# Mutations in a minibinder against a Methylobacterium DUF2730 family protein

The binder covers a long, largely helical surface of its target, a DUF2730 family protein from Methylobacterium. Aliphatic and aromatic side chains line much of this surface, with charged and polar groups among them. The 71-residue minibinder meets it with its second and third helices. All structures, and all gains, losses and neutral effects described here, are computed rather than measured.

Target sequence: MDWGPLVTTAISAFAGIVGAFFTWLATRPKNKAEANAVEAQTELTSISGFQILVRELQAERVQLIQVIEKQGGQIEKQSAEIAKLRGVVSNLRSDLDDALAAWRRGEPAPPPKPRGNRA

Starting binder sequence: SEEDDEDLSPEERLEKLDLKKKAIVKILVNGAKEVKEIIKRAADGDPDEAAEEILAVTKAAISDILEVLRW

Predicted complex (target, then binder):
Amino acid sequence: MDWGPLVTTAISAFAGIVGAFFTWLATRPKNKAEANAVEAQTELTSISGFQILVRELQAERVQLIQVIEKQGGQIEKQSAEIAKLRGVVSNLRSDLDDALAAWRRGEPAPPPKPRGNRA
Amino acid sequence: SEEDDEDLSPEERLEKLDLKKKAIVKILVNGAKEVKEIIKRAADGDPDEAAEEILAVTKAAISDILEVLRW
């Protein structure tokens, strides 16, 4: 589950609720209400600033996913090449066995057998 | 935290990033729930006292998020 959008939503919801309360409070007469509202605005700026850090974390997540996918693709490509080379080696071994068998009979080595699709 | 990240595989680093984001969501959701309860109790009470309580919740949330970011 990608938590990045949920973090952004949670920041907005928290800041919205707190901000609405202190906006309402600041419209009332007096004293501590104004001081608390000013202090709340400072703290809400800090909360909103975390969105920049969240974007950096999301960018890192995207980069890590790309690395994982690239490495997986490289492994699959290498596995396919290994399978192809195994087929080539098997065919060469069969041709060698045929040549050795002919040599043991005192005969010339037969030509390599034709193969359609090499593995 | 950055020094520790160099020793982790890409999969382990991805899991750590997701844990940080999950922790931040929980901190903010729990803080929002607490603020809502404070507002409900203050409906017929002292709004200046509620304001001080809400500020304390906000400051605690900021401190907790900063700690999570250091993971």
């Amino acid at each position: 589950m990608d938590w990045g959008p949920l973090v952004t939503t949670a920041i907005s919801a928290f800041a919205g609720i707190v901000g609405a309360f202190f906006t309402w409070l600041a419209t009332r007469p007096k004293n501590k209400a104004e001081a608390n509202a000013v202090e709340a605005q400072t703290e809400l700026t800090s909360i909103s600033g975390f969105q920049i850090l969240v974007r950096e974390l999301q960018a890192e997540r995207v980069q890590l996913i790309q690395v994982i996918e690239k490495q997986g693709g490289q492994i699959e490509k290498q596995s396919a090449e290994i399978a192809k080379l195994r087929g080539v080696v098997s065919n060469l071994r069969s041709d060698l066995d045929d040549a050795l068998a002919a040599w043991r009979r005192g005969e010339p080595a037969p030509p390599p057998k034709p193969r359609g699709n090499r593995a | 935290s950055e020094e520790d990240d160099e020793d982790l595989s890409p999969e382990e680093r991805l899991e750590k990033l997701d844990l940080k984001k999950k922790a931040i969501v929980k901190i903010l959701v729990n803080g929002a729930k607490e603020v809502k309860e404070i507002i409900k109790r203050a409906a017929d009470g002292d709004p200046d006292e509620a304001a001080e309580e809400i500020l304390a919740v906000t400051k605690a949330a900021i401190s907790d998020i900063l700690e999570v970011l250091r993971w």

Each candidate adds one mutation to the current lead, initially the starting binder, and is compared with that lead.

## Val35→Asn

Binder Val35, in helix 2, rests against target Val18. The model estimates that Asn leaves binding essentially unchanged, so the lead stands. Asn only grazes target Phe14, Ile17 and Val18, while binder Ala61 gains contact with Phe14, which may offset the loss.

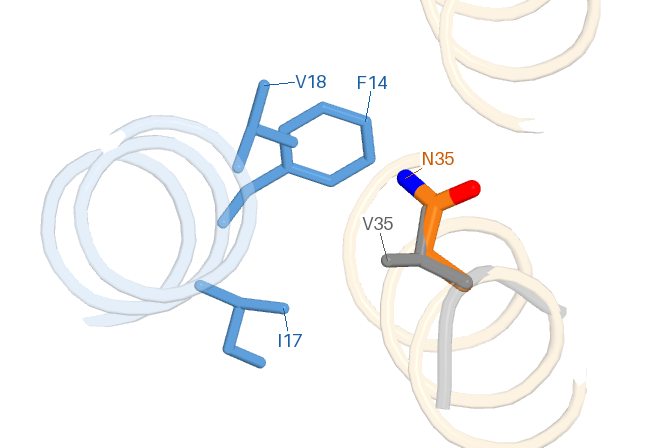
Val35→Asn beside target Phe14, Ile17 and Val18, with the old side chain gray, the new one orange and target residues blue. In every panel, a dashed line is a polar contact in that particular model; a bond that most other predictions lack is treated as absent in the text.

## Glu11→Tyr

Near the start of helix 2, binder Glu11 lies against target Ile68. The predicted verdict on Tyr is neutral, and it is not kept. The ring meets the same Ile68 and finds no additional partner, while binder Leu14 loses target Ile65.

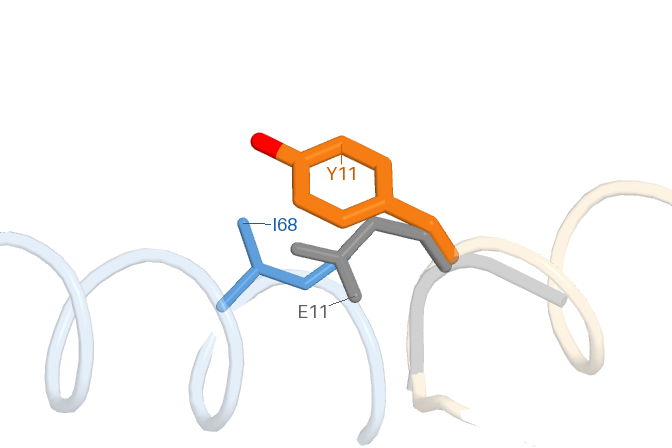
Glu11→Tyr with target Ile68.

## Lys21→Gln

Binder Lys21, midway along helix 2, contacts target Trp3, Gly4, Val7 and Leu57, hydrogen-bonds to Gln58 and lies close to Arg61. With Gln, predicted affinity rises, and this candidate becomes the current lead. Of those partners, Gln retains only Trp3 and Val7 in this model. Removing a positive charge beside the positive Arg61 probably outweighs the lost contacts.

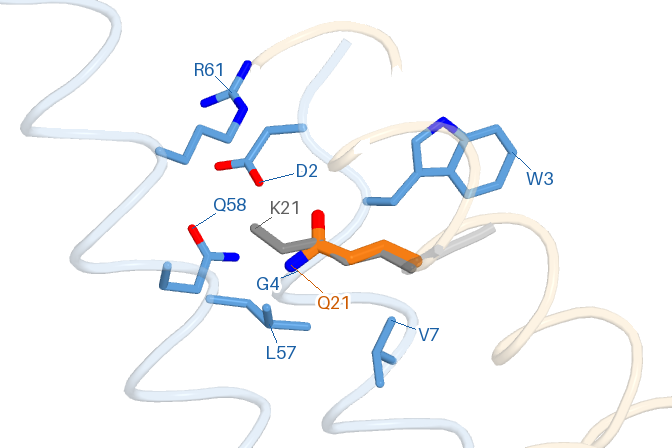
Lys21→Gln among target Trp3, Gly4, Val7, Leu57, Gln58 and Arg61.

## Ala32→Leu

Binder Ala32, in helix 2, just reaches target Phe14 and Ile17. The model finds little change in binding with Leu, and the lead is retained. Leu fits against target Ala13, Phe14 and Ile17, but this added nonpolar contact brings no evident benefit.

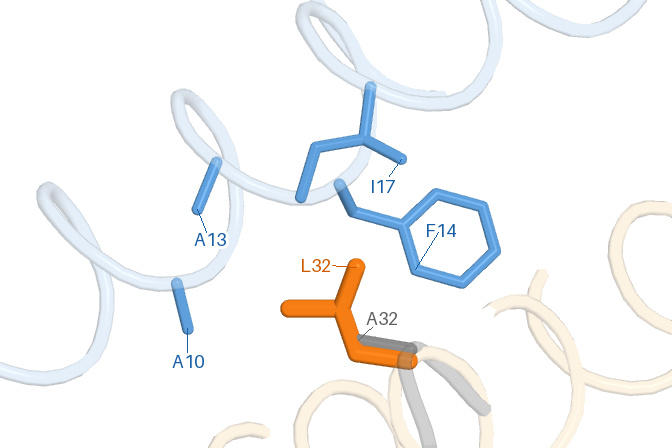
Ala32→Leu near target Ala10, Ala13, Phe14 and Ile17.

## Ala50→Phe

In helix 3, binder Ala50 brushes target Phe21. The Phe variant is predicted to be neutral and is set aside. Its ring forms no persistent contact with the target, which suggests that the position is poorly placed for aromatic stacking.

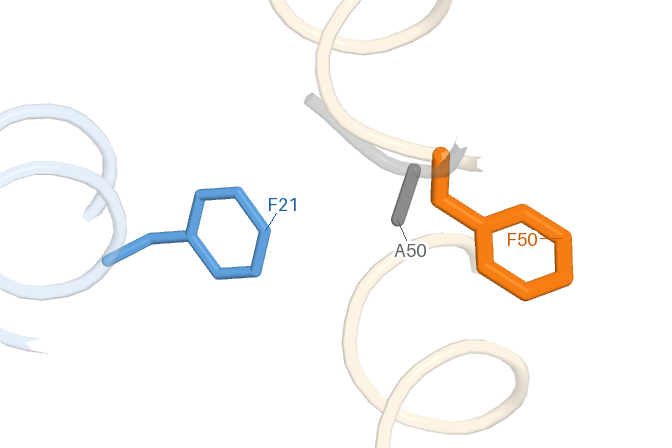
Ala50→Phe with target Phe21.

## Thr58→Val

Binder Thr58, in helix 3, sits against target Phe14. With Val, predicted affinity is neither gained nor lost, so Thr stays. Val keeps Phe14 and adds target Val18. The two side chains have similar branched shapes, which may matter more here than the hydroxyl group.

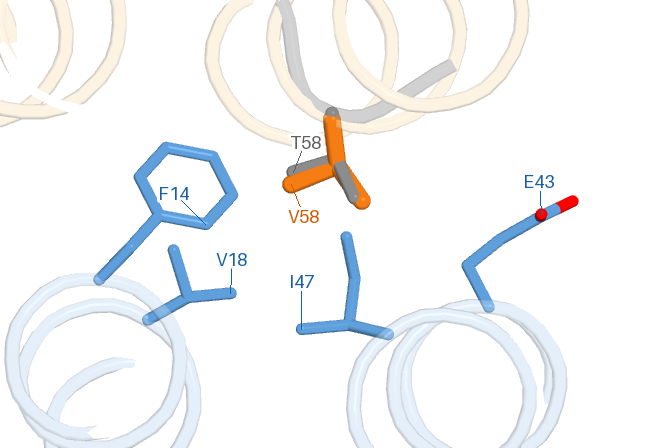
Thr58→Val among target Phe14, Val18, Glu43 and Ile47.

## Arg13→Trp

Binder Arg13, early in helix 2, leans on target Leu64. The model estimates that Trp diminishes binding, and it is discarded. Trp keeps Leu64 and both touches and hydrogen-bonds to target Glu60, but distant binder Leu55 loses target Phe22 and Asn36. The rigid ring may shift the binder, or the lost positive charge near Glu60 may matter.

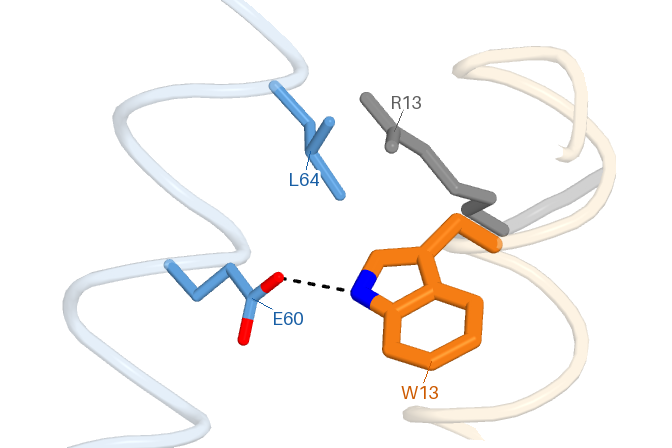
Arg13→Trp with target Glu60 and Leu64.

## Ile62→Gln

Binder Ile62, in helix 3, contacts target Glu43, Ser46, Ile47 and Phe50. The computed verdict on Gln is neutral, leaving the lead in place. Gln hydrogen-bonds to Ser46 and keeps Ile47 but gives up Glu43 and Phe50, so the polar gain plausibly balances the lost packing.

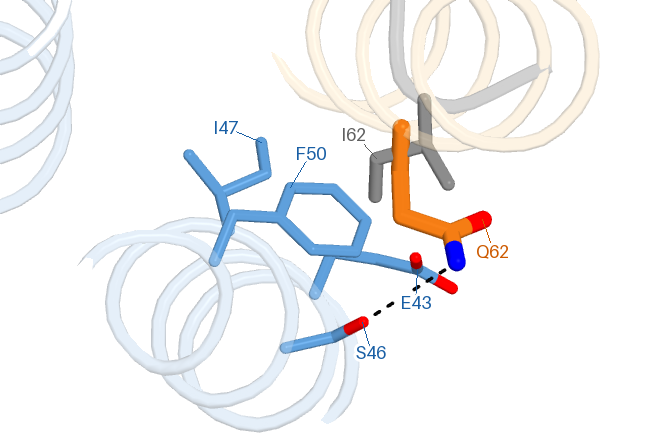
Ile62→Gln among target Glu43, Ser46, Ile47 and Phe50.

## Leu17→Arg

Binder Leu17, in helix 2, nestles among target Leu57, Glu60 and Arg61. With Arg, predicted affinity falls, and Leu is kept. Arg forms a salt bridge with Glu60 but loses Leu57 and Arg61. The ion pair apparently cannot replace the nonpolar fit, and it also brings positive charge into the neighborhood of Arg61.

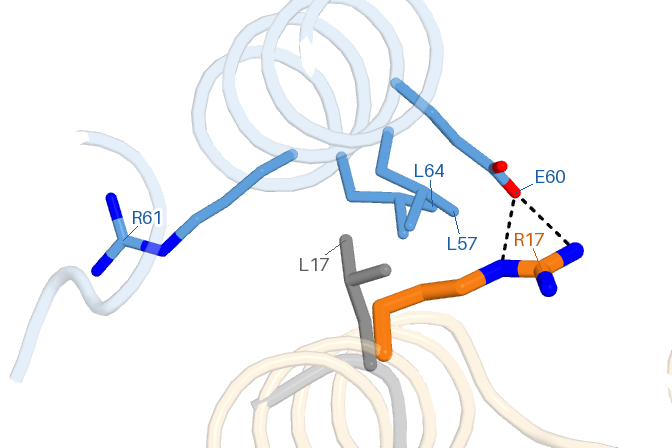
Leu17→Arg among target Leu57, Glu60, Arg61 and Leu64.

## Ala51→Tyr

Binder Ala51, in helix 3, sits against target Phe21, Phe22 and Asn36. The model estimates that Tyr makes little difference to binding, and it is not adopted. Tyr contacts target Phe22, Leu25 and Asn36 and hydrogen-bonds to the Asn36 backbone. Binder Leu55 meanwhile trades target Phe22, Asn36 and Ala40 for Glu43, so gains and losses may cancel.

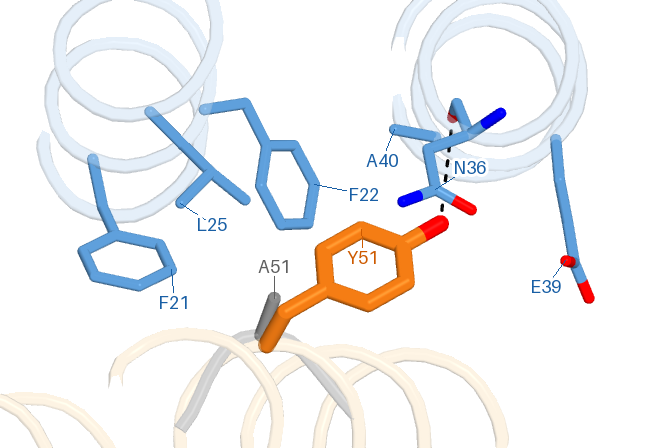
Ala51→Tyr among target Phe21, Phe22, Leu25, Asn36, Glu39 and Ala40.

## Ala51→Leu

The same binder alanine, facing target Phe21, Phe22 and Asn36, now becomes Leu. The predicted verdict is strongly destabilizing for binding, and Ala remains. Leu retains all three partners and adds target Leu25, while binder Leu55 loses Phe22. These contacts do not explain the drop, nor does size alone, since Tyr is tolerated. Leu's branched shape may fit poorly, without a compensating hydrogen bond.

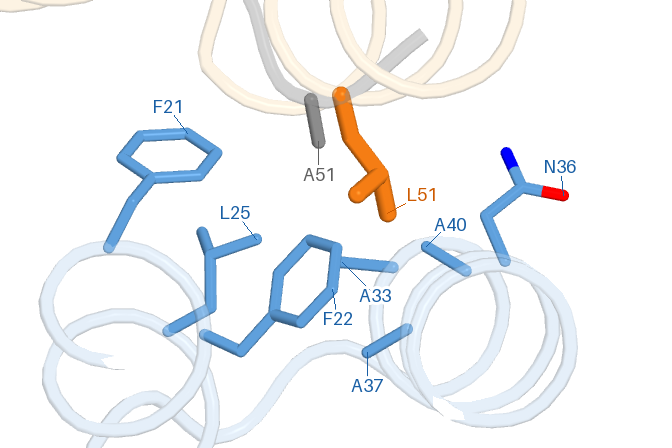
Ala51→Leu among target Phe21, Phe22, Leu25, Ala33, Asn36, Ala37 and Ala40.

## Leu14→Glu

Binder Leu14, in helix 2, contacts target Arg61 in the current lead. With Glu, predicted affinity drops sharply, and the mutation is rejected. The model cannot place this binder reliably, so its contacts are unknown. Leu14 also reaches target Leu64, Ile65 or Ile68 in several other models, suggesting a nonpolar site that resists a carboxylate despite the nearby arginine.

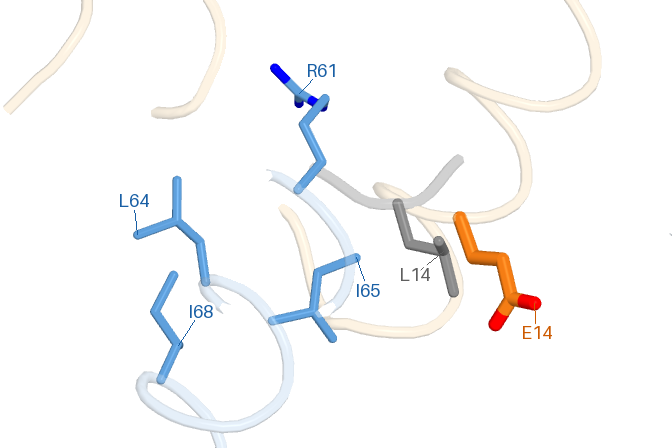
Leu14→Glu with target Arg61, Leu64, Ile65 and Ile68.

## Ile24→Met

Binder Ile24, in helix 2, makes only glancing contact with target Val7. The model estimates that Met boosts binding, making this candidate the current lead. Met settles against Val7, probably because its longer, flexible chain closes the gap. Binder Gln21 also gains a hydrogen bond to the backbone of target Gly4.

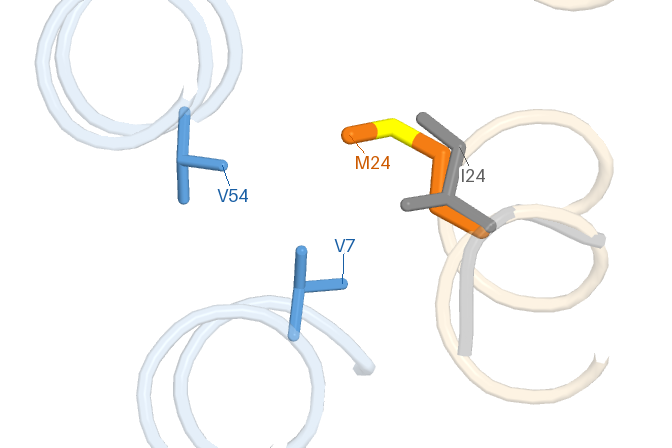
Ile24→Met with target Val7 and Val54.

## Leu66→Met

Late in helix 3, binder Leu66 rests on target Phe50. The predicted verdict on Met is neutral, so Leu stays. Met makes the same contact, and either nonpolar chain seems adequate to cover the ring.

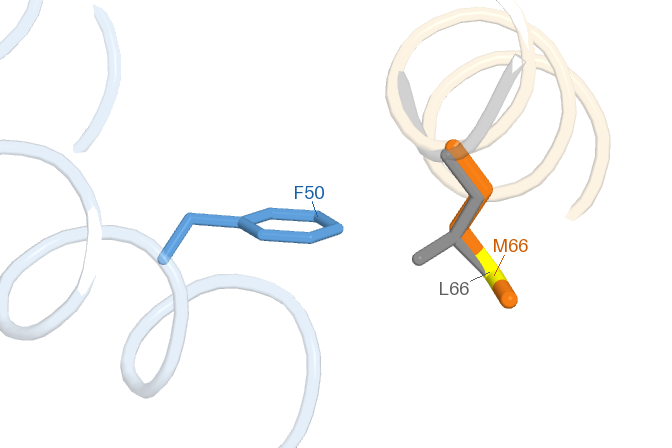
Leu66→Met with target Phe50.

## Asp48→Ala

Binder Asp48, early in helix 3, lightly touches target Leu25, Lys30, Lys32, Ala33 and Asn36. With Ala, predicted affinity holds steady, and the lead is unchanged. Ala only skims Asn36, while binder Val25 gains target Trp3 and binder Lys36 gains target Ile17. The carboxylate appears dispensable in this lead.

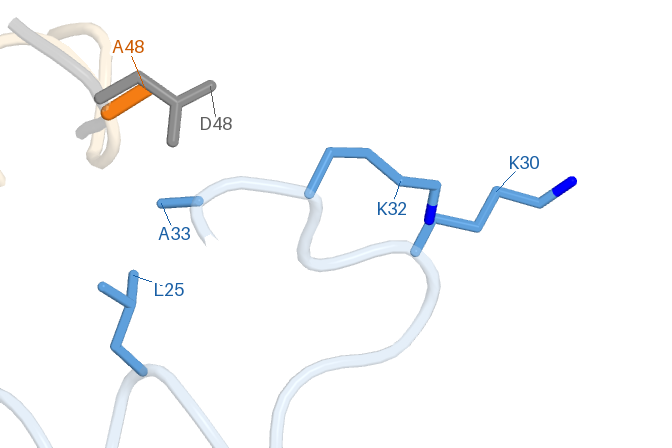
Asp48→Ala near target Leu25, Lys30, Lys32 and Ala33.

## Ile62→His

Binder Ile62 still faces target Glu43, Ser46, Ile47 and Phe50. The model estimates that His strengthens binding, and this candidate becomes the current lead. His hydrogen-bonds to Glu43 while staying against the other three. Unlike Gln, tested in an earlier lead, it adds a polar bond without giving up Phe50, which likely explains the gain. Binder Asp48 also acquires a hydrogen bond to the backbone of target Lys32.

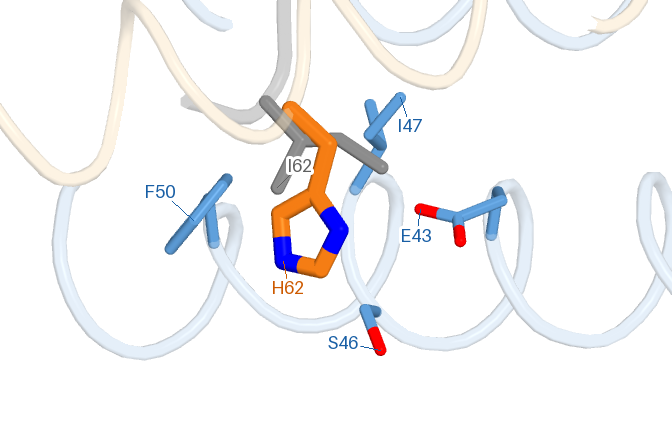
Ile62→His among target Glu43, Ser46, Ile47 and Phe50.

## Glu6→Ala

Binder Glu6, in helix 1, has no lasting contact with the target. The computed verdict on Ala is neutral, and it is not carried forward. Ala likewise makes no regular contact, consistent with a position outside the interface.

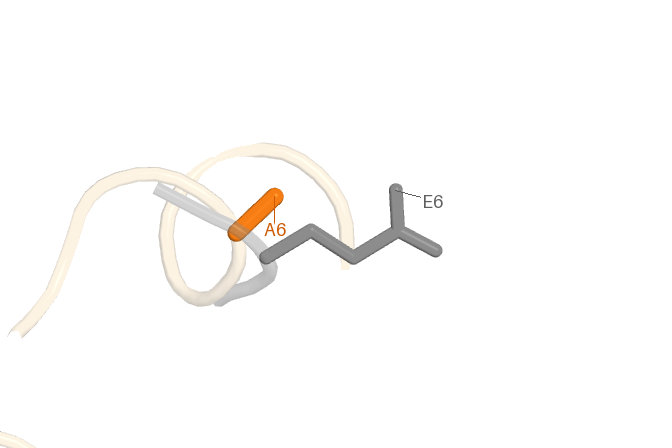
Glu6→Ala, with no target residue close enough to be drawn.

## The final design

The best design carries Lys21→Gln, Ile24→Met and Ile62→His. It is predicted to bind far better than the starting binder, with a confidently modelled interface. In this model, binder Gln21 again contacts target Leu57 and hydrogen-bonds to Gln58, as well as to the Gly4 backbone.

Final binder sequence: SEEDDEDLSPEERLEKLDLKQKAMVKILVNGAKEVKEIIKRAADGDPDEAAEEILAVTKAAHSDILEVLRW

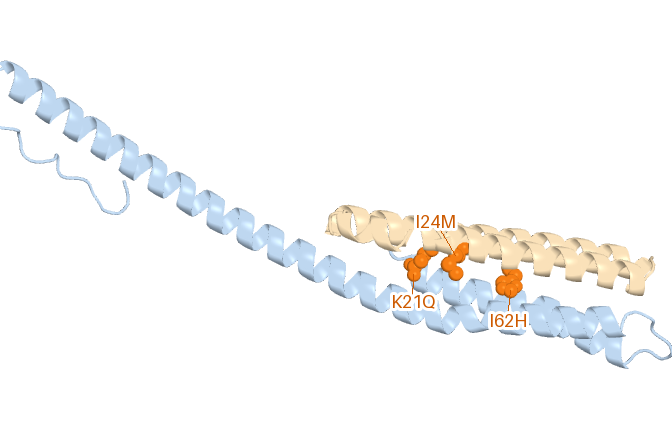
The final complex, with the target pale blue, the binder pale orange and side chains that differ from the start as orange spheres.

## What the target asks of a binder

Along binder helix 2, the predictions favor leucines at positions 14 and 17, facing the target stretch from Leu57 to Ile68. They favor a neutral amide at 21, near target Arg61, and a long, flexible nonpolar chain at 24, against target Val7. Along helix 3, they favor His at 62, which can bond to target Glu43 while covering Ile47 and Phe50. Ala suffices at 51, and either Leu or Met serves at 66.

The modelled interface also includes nonpolar binder residues Val25, Leu28, Ile54, Leu55, Ile65 and Leu69, and salt bridges from binder Asp18 to target Arg61 and binder Lys59 to target Glu39. None of these positions is tested by mutation.

The predictions argue against Glu at binder position 14, Arg at 17, Lys at 21, Trp at 13 and Leu at 51. Larger side chains at 11, 32 and 50 bring no computed benefit. Overall, the predictions favor polar bonds that preserve nonpolar packing over those that replace it.